# Nanobody interface with a protein-L-isoaspartate O-methyltransferase

Target, protein-L-isoaspartate O-methyltransferase from Alphaproteobacteria: MALDKAQSAPIPPNNHRAAPISDQDEERLKKLKMIMGLRKHGISTPQILKTMELIPREKFLAPSFAARAYEDRALPIECGQTVSQPYIVAYMSEQLELNDRLKVLEIGTGSGYQASILSKLSRRVYTMERYHTLHRMAEARFQALYLHNITAMTGDGLLGWPHQAPFDRIIVTAAAERIPRILIEQLKNDGIMILPLGPIGGDQRLLKVKKTSSGIKCKELCPVRFAHLVPGIAKQK

Starting nanobody, numbered sequentially along the chain: DVQLQASGGGSVQAGGSLRLSCVASQNIFGDYALGWYRQVPGSQRERVALIILELPDYAGSVEGRFTISRDNAKNSIYLQMNNLKPEDSAVYYCRALGSGIYWGQGTQVTVSS

All structures and binding changes here are computed predictions, not measurements.

## CDR3 and CDR2 against the target's strands

The first candidate is I101V, in CDR3, where the binder's isoleucine only grazes target D203 and R205. If you make this replacement, predicted binding drops far below that of the template, meaning the best design so far and for now the starting nanobody. The candidate has no reliable docked position. Such faint contacts do not explain so large a loss from removing a methyl group.

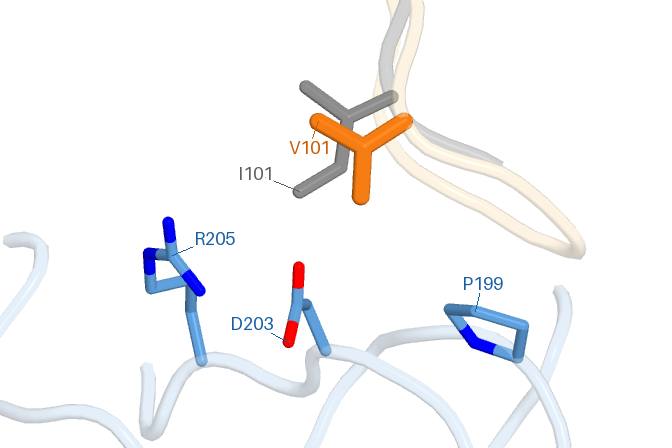
I101V near target P199, D203 and R205, with the old side chain gray, the new one orange and target residues blue. Only one of the repeated predictions is pictured each time, with dashes for its possible hydrogen bonds; the description keeps to bonds found in a majority of the models.

L55F enlarges a CDR2 leucine that rests against target G215 and I216. Within the binder, this change sharply decreases predicted affinity. The phenylalanine reaches the same residues, and binder Y37 gains a hydrogen bond to target E220. However, binder R47 loses its hydrogen bond to the backbone of target C218, P56 loses its backbone bond with target I216, and D57 stops packing there. The ring probably unsettles CDR2's fit along this strand.

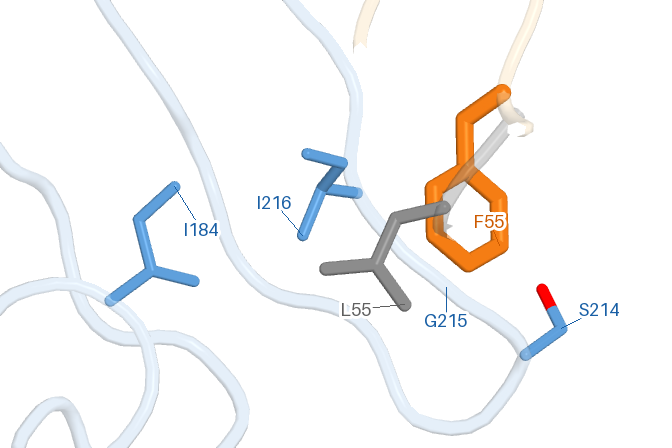
L55F beside target I184, S214, G215 and I216.

L97E puts an acid in CDR3, where the leucine lies against target L197, R205 and L207. Given L97E, the candidate is expected to fall far short of the template, and no dependable complex emerges. Although target R205 offers an opposite charge, burying a carboxylate between the target's leucines probably costs more than that pairing could repay.

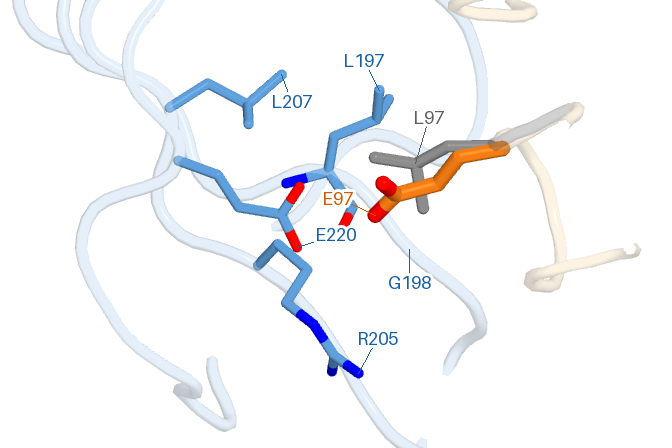
L97E laid onto the template's pose, with target L197, R205, L207 and E220.

L55Q makes the binder's contact with target G215 and I216 polar. In this candidate, predicted recognition of the target is much poorer than in the template. Glutamine packs only on I216. Binder Y37 bonds to target E220 and binder I101 meets target P199 and Q204, but the same R47, P56 and D57 contacts disappear as with phenylalanine. Since an aromatic and a polar residue disturb the interface alike, leucine's particular shape seems to matter.

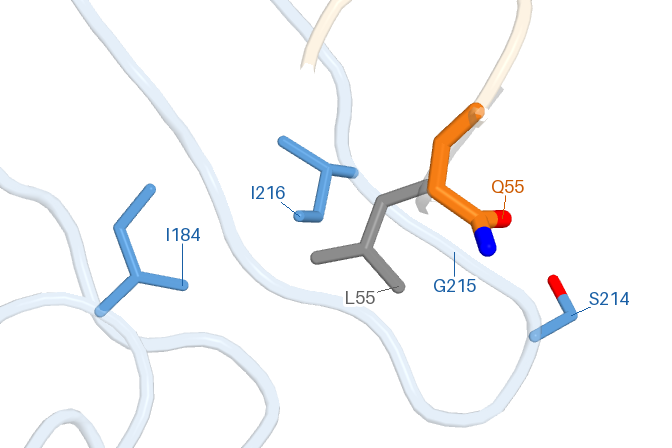
L55Q beside target I184, S214, G215 and I216.

## CDR2 along target I216 to C218

Y58H replaces a CDR2 tyrosine whose backbone hydrogen-bonds to target K217. This replacement seems not to matter for predicted binding, and the template stays as it is. Histidine merely brushes K217, which suggests that neither the bond nor the tyrosine ring contributes much.

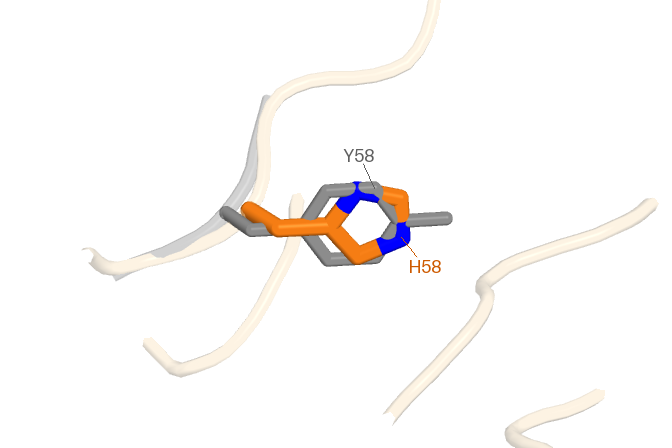
Y58H, with no target residue close enough to be drawn.

I52F alters a CDR2 isoleucine nestled against target I179, I216 and C218. The predicted affinity conferred by I52F trails the template's by a wide margin. The candidate finds no convincing placement. This hydrophobic patch probably fits a compact, branched side chain and lacks room for a rigid ring.

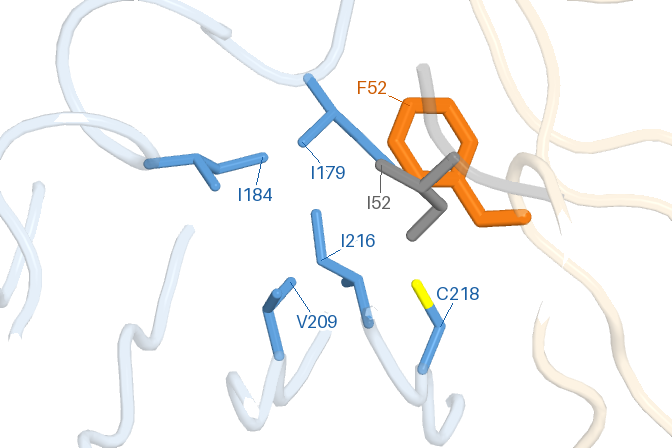
I52F among target I179, I184, V209, I216 and C218.

D57W replaces a CDR2 aspartate that packs on target I216 and K217, forms a salt bridge with K217 and hydrogen-bonds to the backbone of C218. If you make D57W, predicted binding goes down steeply. The docking becomes uncertain. Tryptophan cannot accept a hydrogen bond as a carboxylate does, and its bulk may crowd the strand.

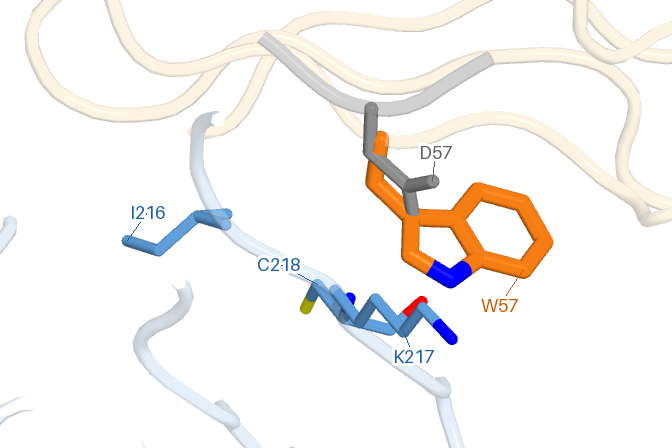
D57W beside target I216, K217 and C218.

D57Y tries a ring with a hydroxyl at the same binder position, facing target I216 to C218. This change greatly decreases the binder's predicted affinity, and again no trustworthy pose results. The hydroxyl is probably held too far out to stand in for the acid.

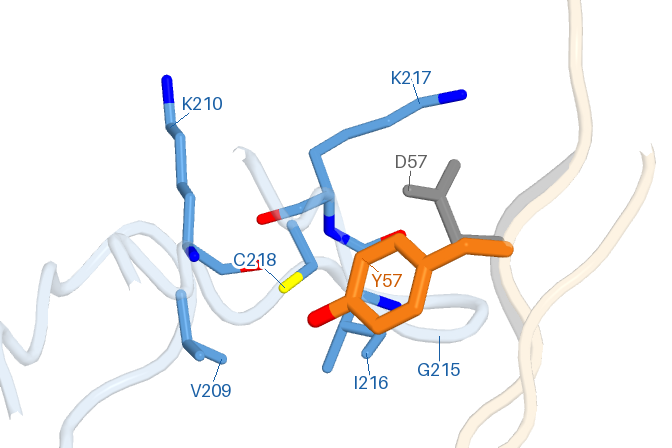
D57Y laid onto the template's pose, with target V209, I216, K217 and C218.

P56Y changes a CDR2 proline whose backbone hydrogen-bonds with that of target I216. Given P56Y, the candidate is expected to fall short of the template in binding. Tyrosine keeps the bond, so the contacts do not account for the decline. Proline restricts backbone rotation and may hold the loop ready to pair with the target's strand.

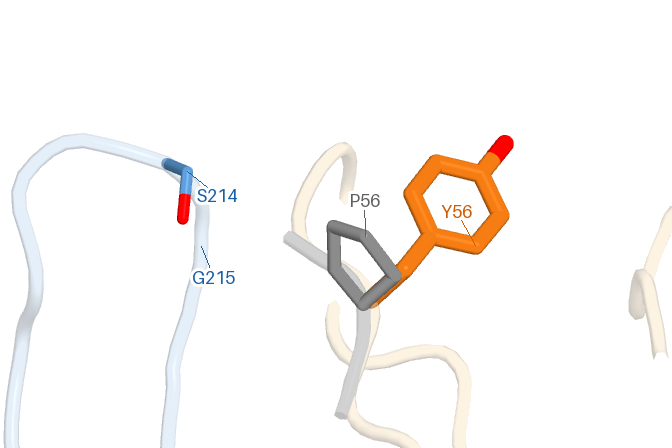
P56Y near target S214 and G215.

## CDR3 near target R205, and CDR1

I101Y places an aromatic residue where the CDR3 isoleucine lightly touches target D203 and R205. In this candidate, predicted recognition is far poorer than in the template. No well-defined complex is obtained. With both a smaller and a larger residue faring badly, the starting pose may simply be easy to upset from this position.

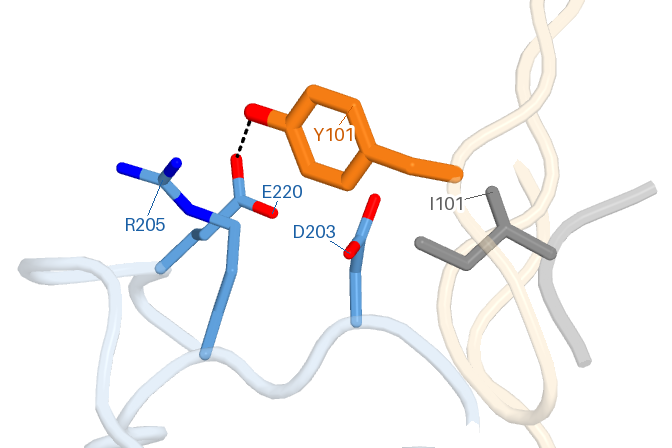
I101Y near target D203, R205 and E220.

F29I replaces a CDR1 phenylalanine that has no lasting contact with the target. The replacement seems to help predicted binding, and this candidate becomes the template. Isoleucine makes no consistent contact either, so the effect is presumably indirect, perhaps through the way CDR1 folds and presents its other residues.

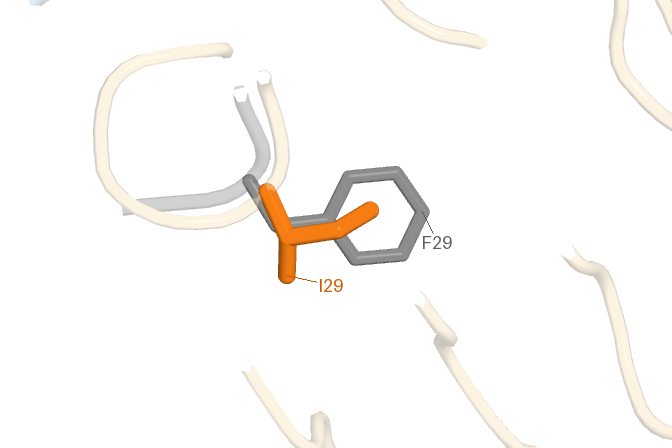
F29I, with no target residue close enough to be drawn.

I101V now goes onto the template carrying F29I, in which the binder's I101 packs against target R205. The predicted affinity it confers about equals the template's, and isoleucine is retained. Valine only skims R205, so that packing seems to be worth little. The same replacement is very costly in the starting nanobody, which suggests that F29I makes the pose less fragile.

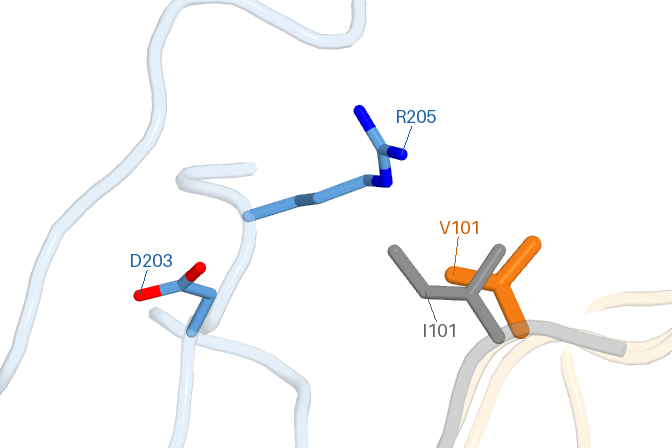
I101V near target D203 and R205.

## CDR2 at target K217, and CDR1 near I179

D57E lengthens the CDR2 acid that packs on target I216 and K217, pairs with the K217 charge and bonds to the C218 backbone. If you make D57E, predicted binding goes up, and the template now carries F29I+D57E. Glutamate keeps the packing and the hydrogen bond but not the salt bridge, while binder L97 and I101 stop packing on target R205. The contacts therefore do not explain the gain, though the longer side chain may reach C218 with less strain. Taken with the aromatic candidates, this suggests that a slim acid bonding to the backbone counts for more than the salt bridge.

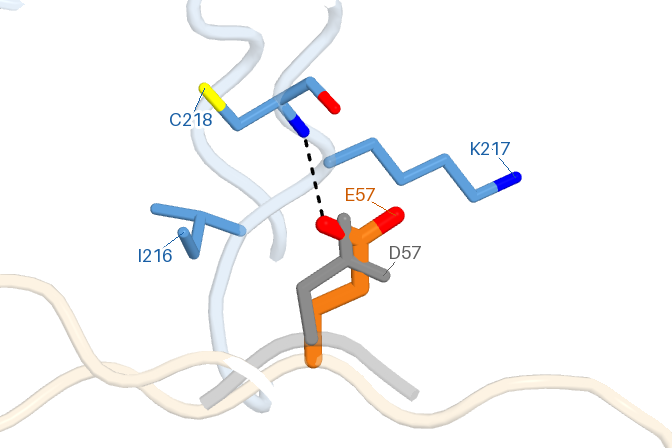
D57E beside target I216, K217 and C218.

A33L enlarges a CDR1 alanine that is only just in reach of target I179 and L197. Within the binder, this change markedly decreases predicted affinity. The leucine packs on target L207, and binder L97 regains target R205. Meanwhile binder R47 and L50 lose their contacts with target C218, and P56 loses its backbone bond with target I216. The extra volume probably acts as a wedge, lifting CDR2 off its strand.

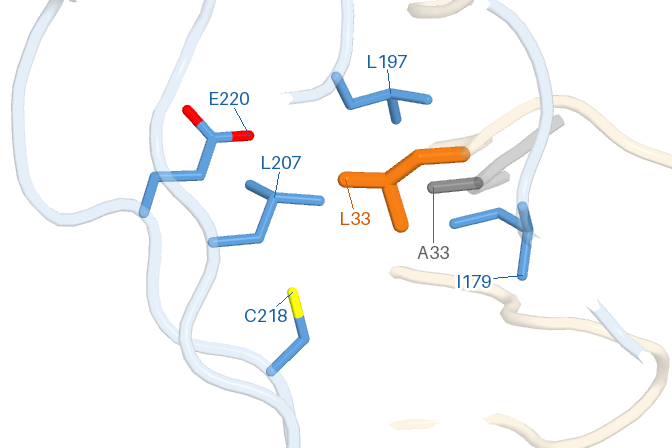
A33L among target I179, L197, L207, C218 and E220.

## The target's loops and strand edge

I28Y changes a CDR1 isoleucine with no persistent target contact. Given I28Y, the candidate is expected to surpass the template in binding, and it takes over with I28Y+F29I+D57E. Y28 hydrogen-bonds to target R178 through its backbone. Because the ring does not make that bond, tyrosine probably helps by favoring a CDR1 shape that turns the main chain toward the arginine.

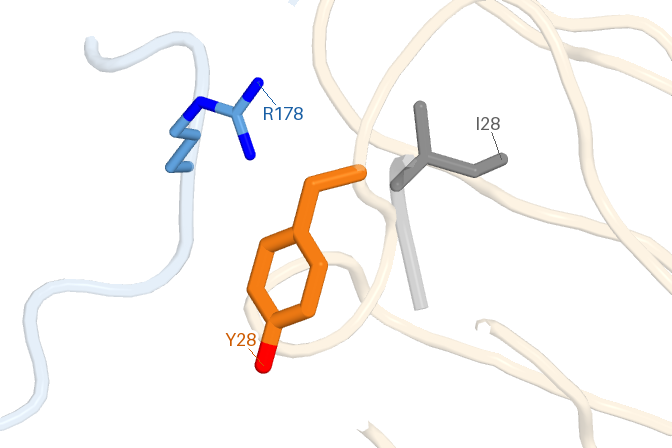
I28Y near target R178.

G100V adds a side chain to a CDR3 glycine in marginal contact with target P199. In this candidate, predicted recognition is poorer than in the template. Valine makes no regular contact, and although binder I101 now packs on P199, binder G98 loses its backbone hydrogen bond with target G198. Glycine likely permits a turn that the branched valine resists.

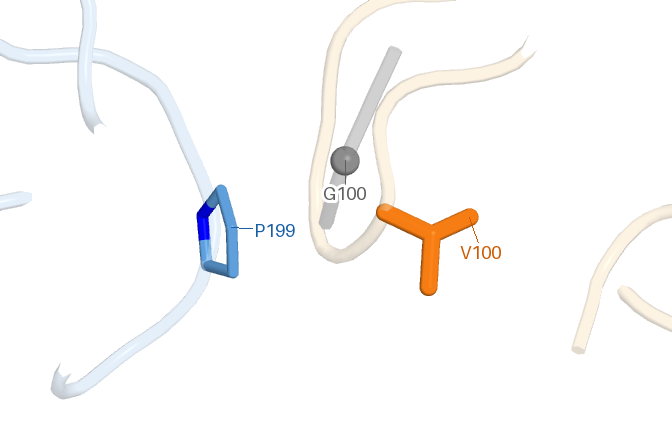
G100V near target P199.

P56V replaces the CDR2 proline that pairs through its backbone with target I216. The replacement seems to hurt predicted binding severely. The hydrogen bond is gone, and valine has only glancing contact with target I216, K217 and C218. Tyrosine, on the starting nanobody, keeps the bond and costs less. Both results fit the idea that proline shapes this loop for the strand.

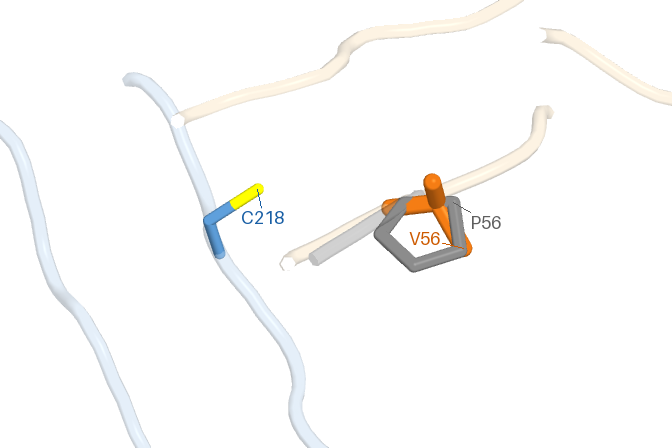
P56V near target C218, with the template laid onto the candidate's pose.

## What the target wants from a binder

The best design carries I28Y+F29I+D57E. It is predicted to bind far better than the starting nanobody, with a confidently modelled interface.

Final sequence: DVQLQASGGGSVQAGGSLRLSCVASQNYIGDYALGWYRQVPGSQRERVALIILELPEYAGSVEGRFTISRDNAKNSIYLQMNNLKPEDSAVYYCRALGSGIYWGQGTQVTVSS

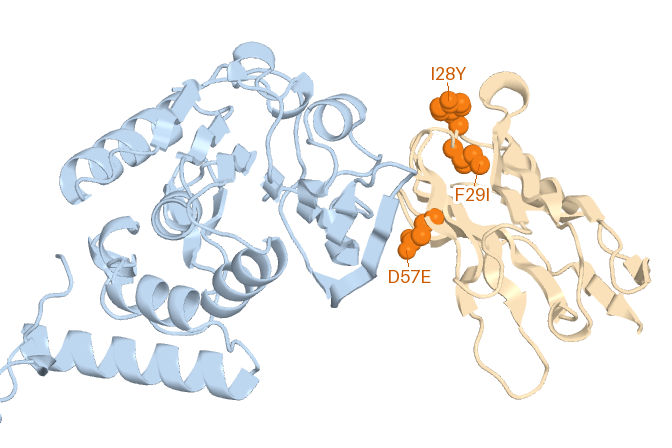
The whole final complex, with the target pale blue, the binder pale orange and the side chains that differ from the start as orange spheres.

The predictions favor a close fit of CDR2 along target I216 to C218. On the binder, that means a compact hydrophobic I52 against target I179, I216 and C218, leucine at 55, proline at 56 and an acid at 57, preferably glutamate. Binder R47 and L50 also hold target C218, while L53 meets target I179, R181 and I184, and E54 pairs with target R181. These last positions are not varied, so their preferences remain open.

In CDR3, the predictions favor a hydrophobic L97 against target L197, R205 and L207, and glycine at 100, which appears to support the bond from binder G98 to target G198. Binder R95 pairs with target E220, and S99 bonds to the backbone of target E177. Isoleucine is the safest choice at 101, with valine tolerated once F29I is present.

In CDR1, they favor tyrosine at 28, isoleucine at 29 and a small residue at 33. Binder N27, Y28, D31 and Y32 gather around target R178 in the final model, so positions that start without contacts are worth exploring.

They disfavor aromatic rings at binder positions 52, 55, 56, 57 and 101, glutamine at 55, valine at 56 or 100, and an acid at 97. New contacts elsewhere do not make up for loosening CDR2 from the target's strand.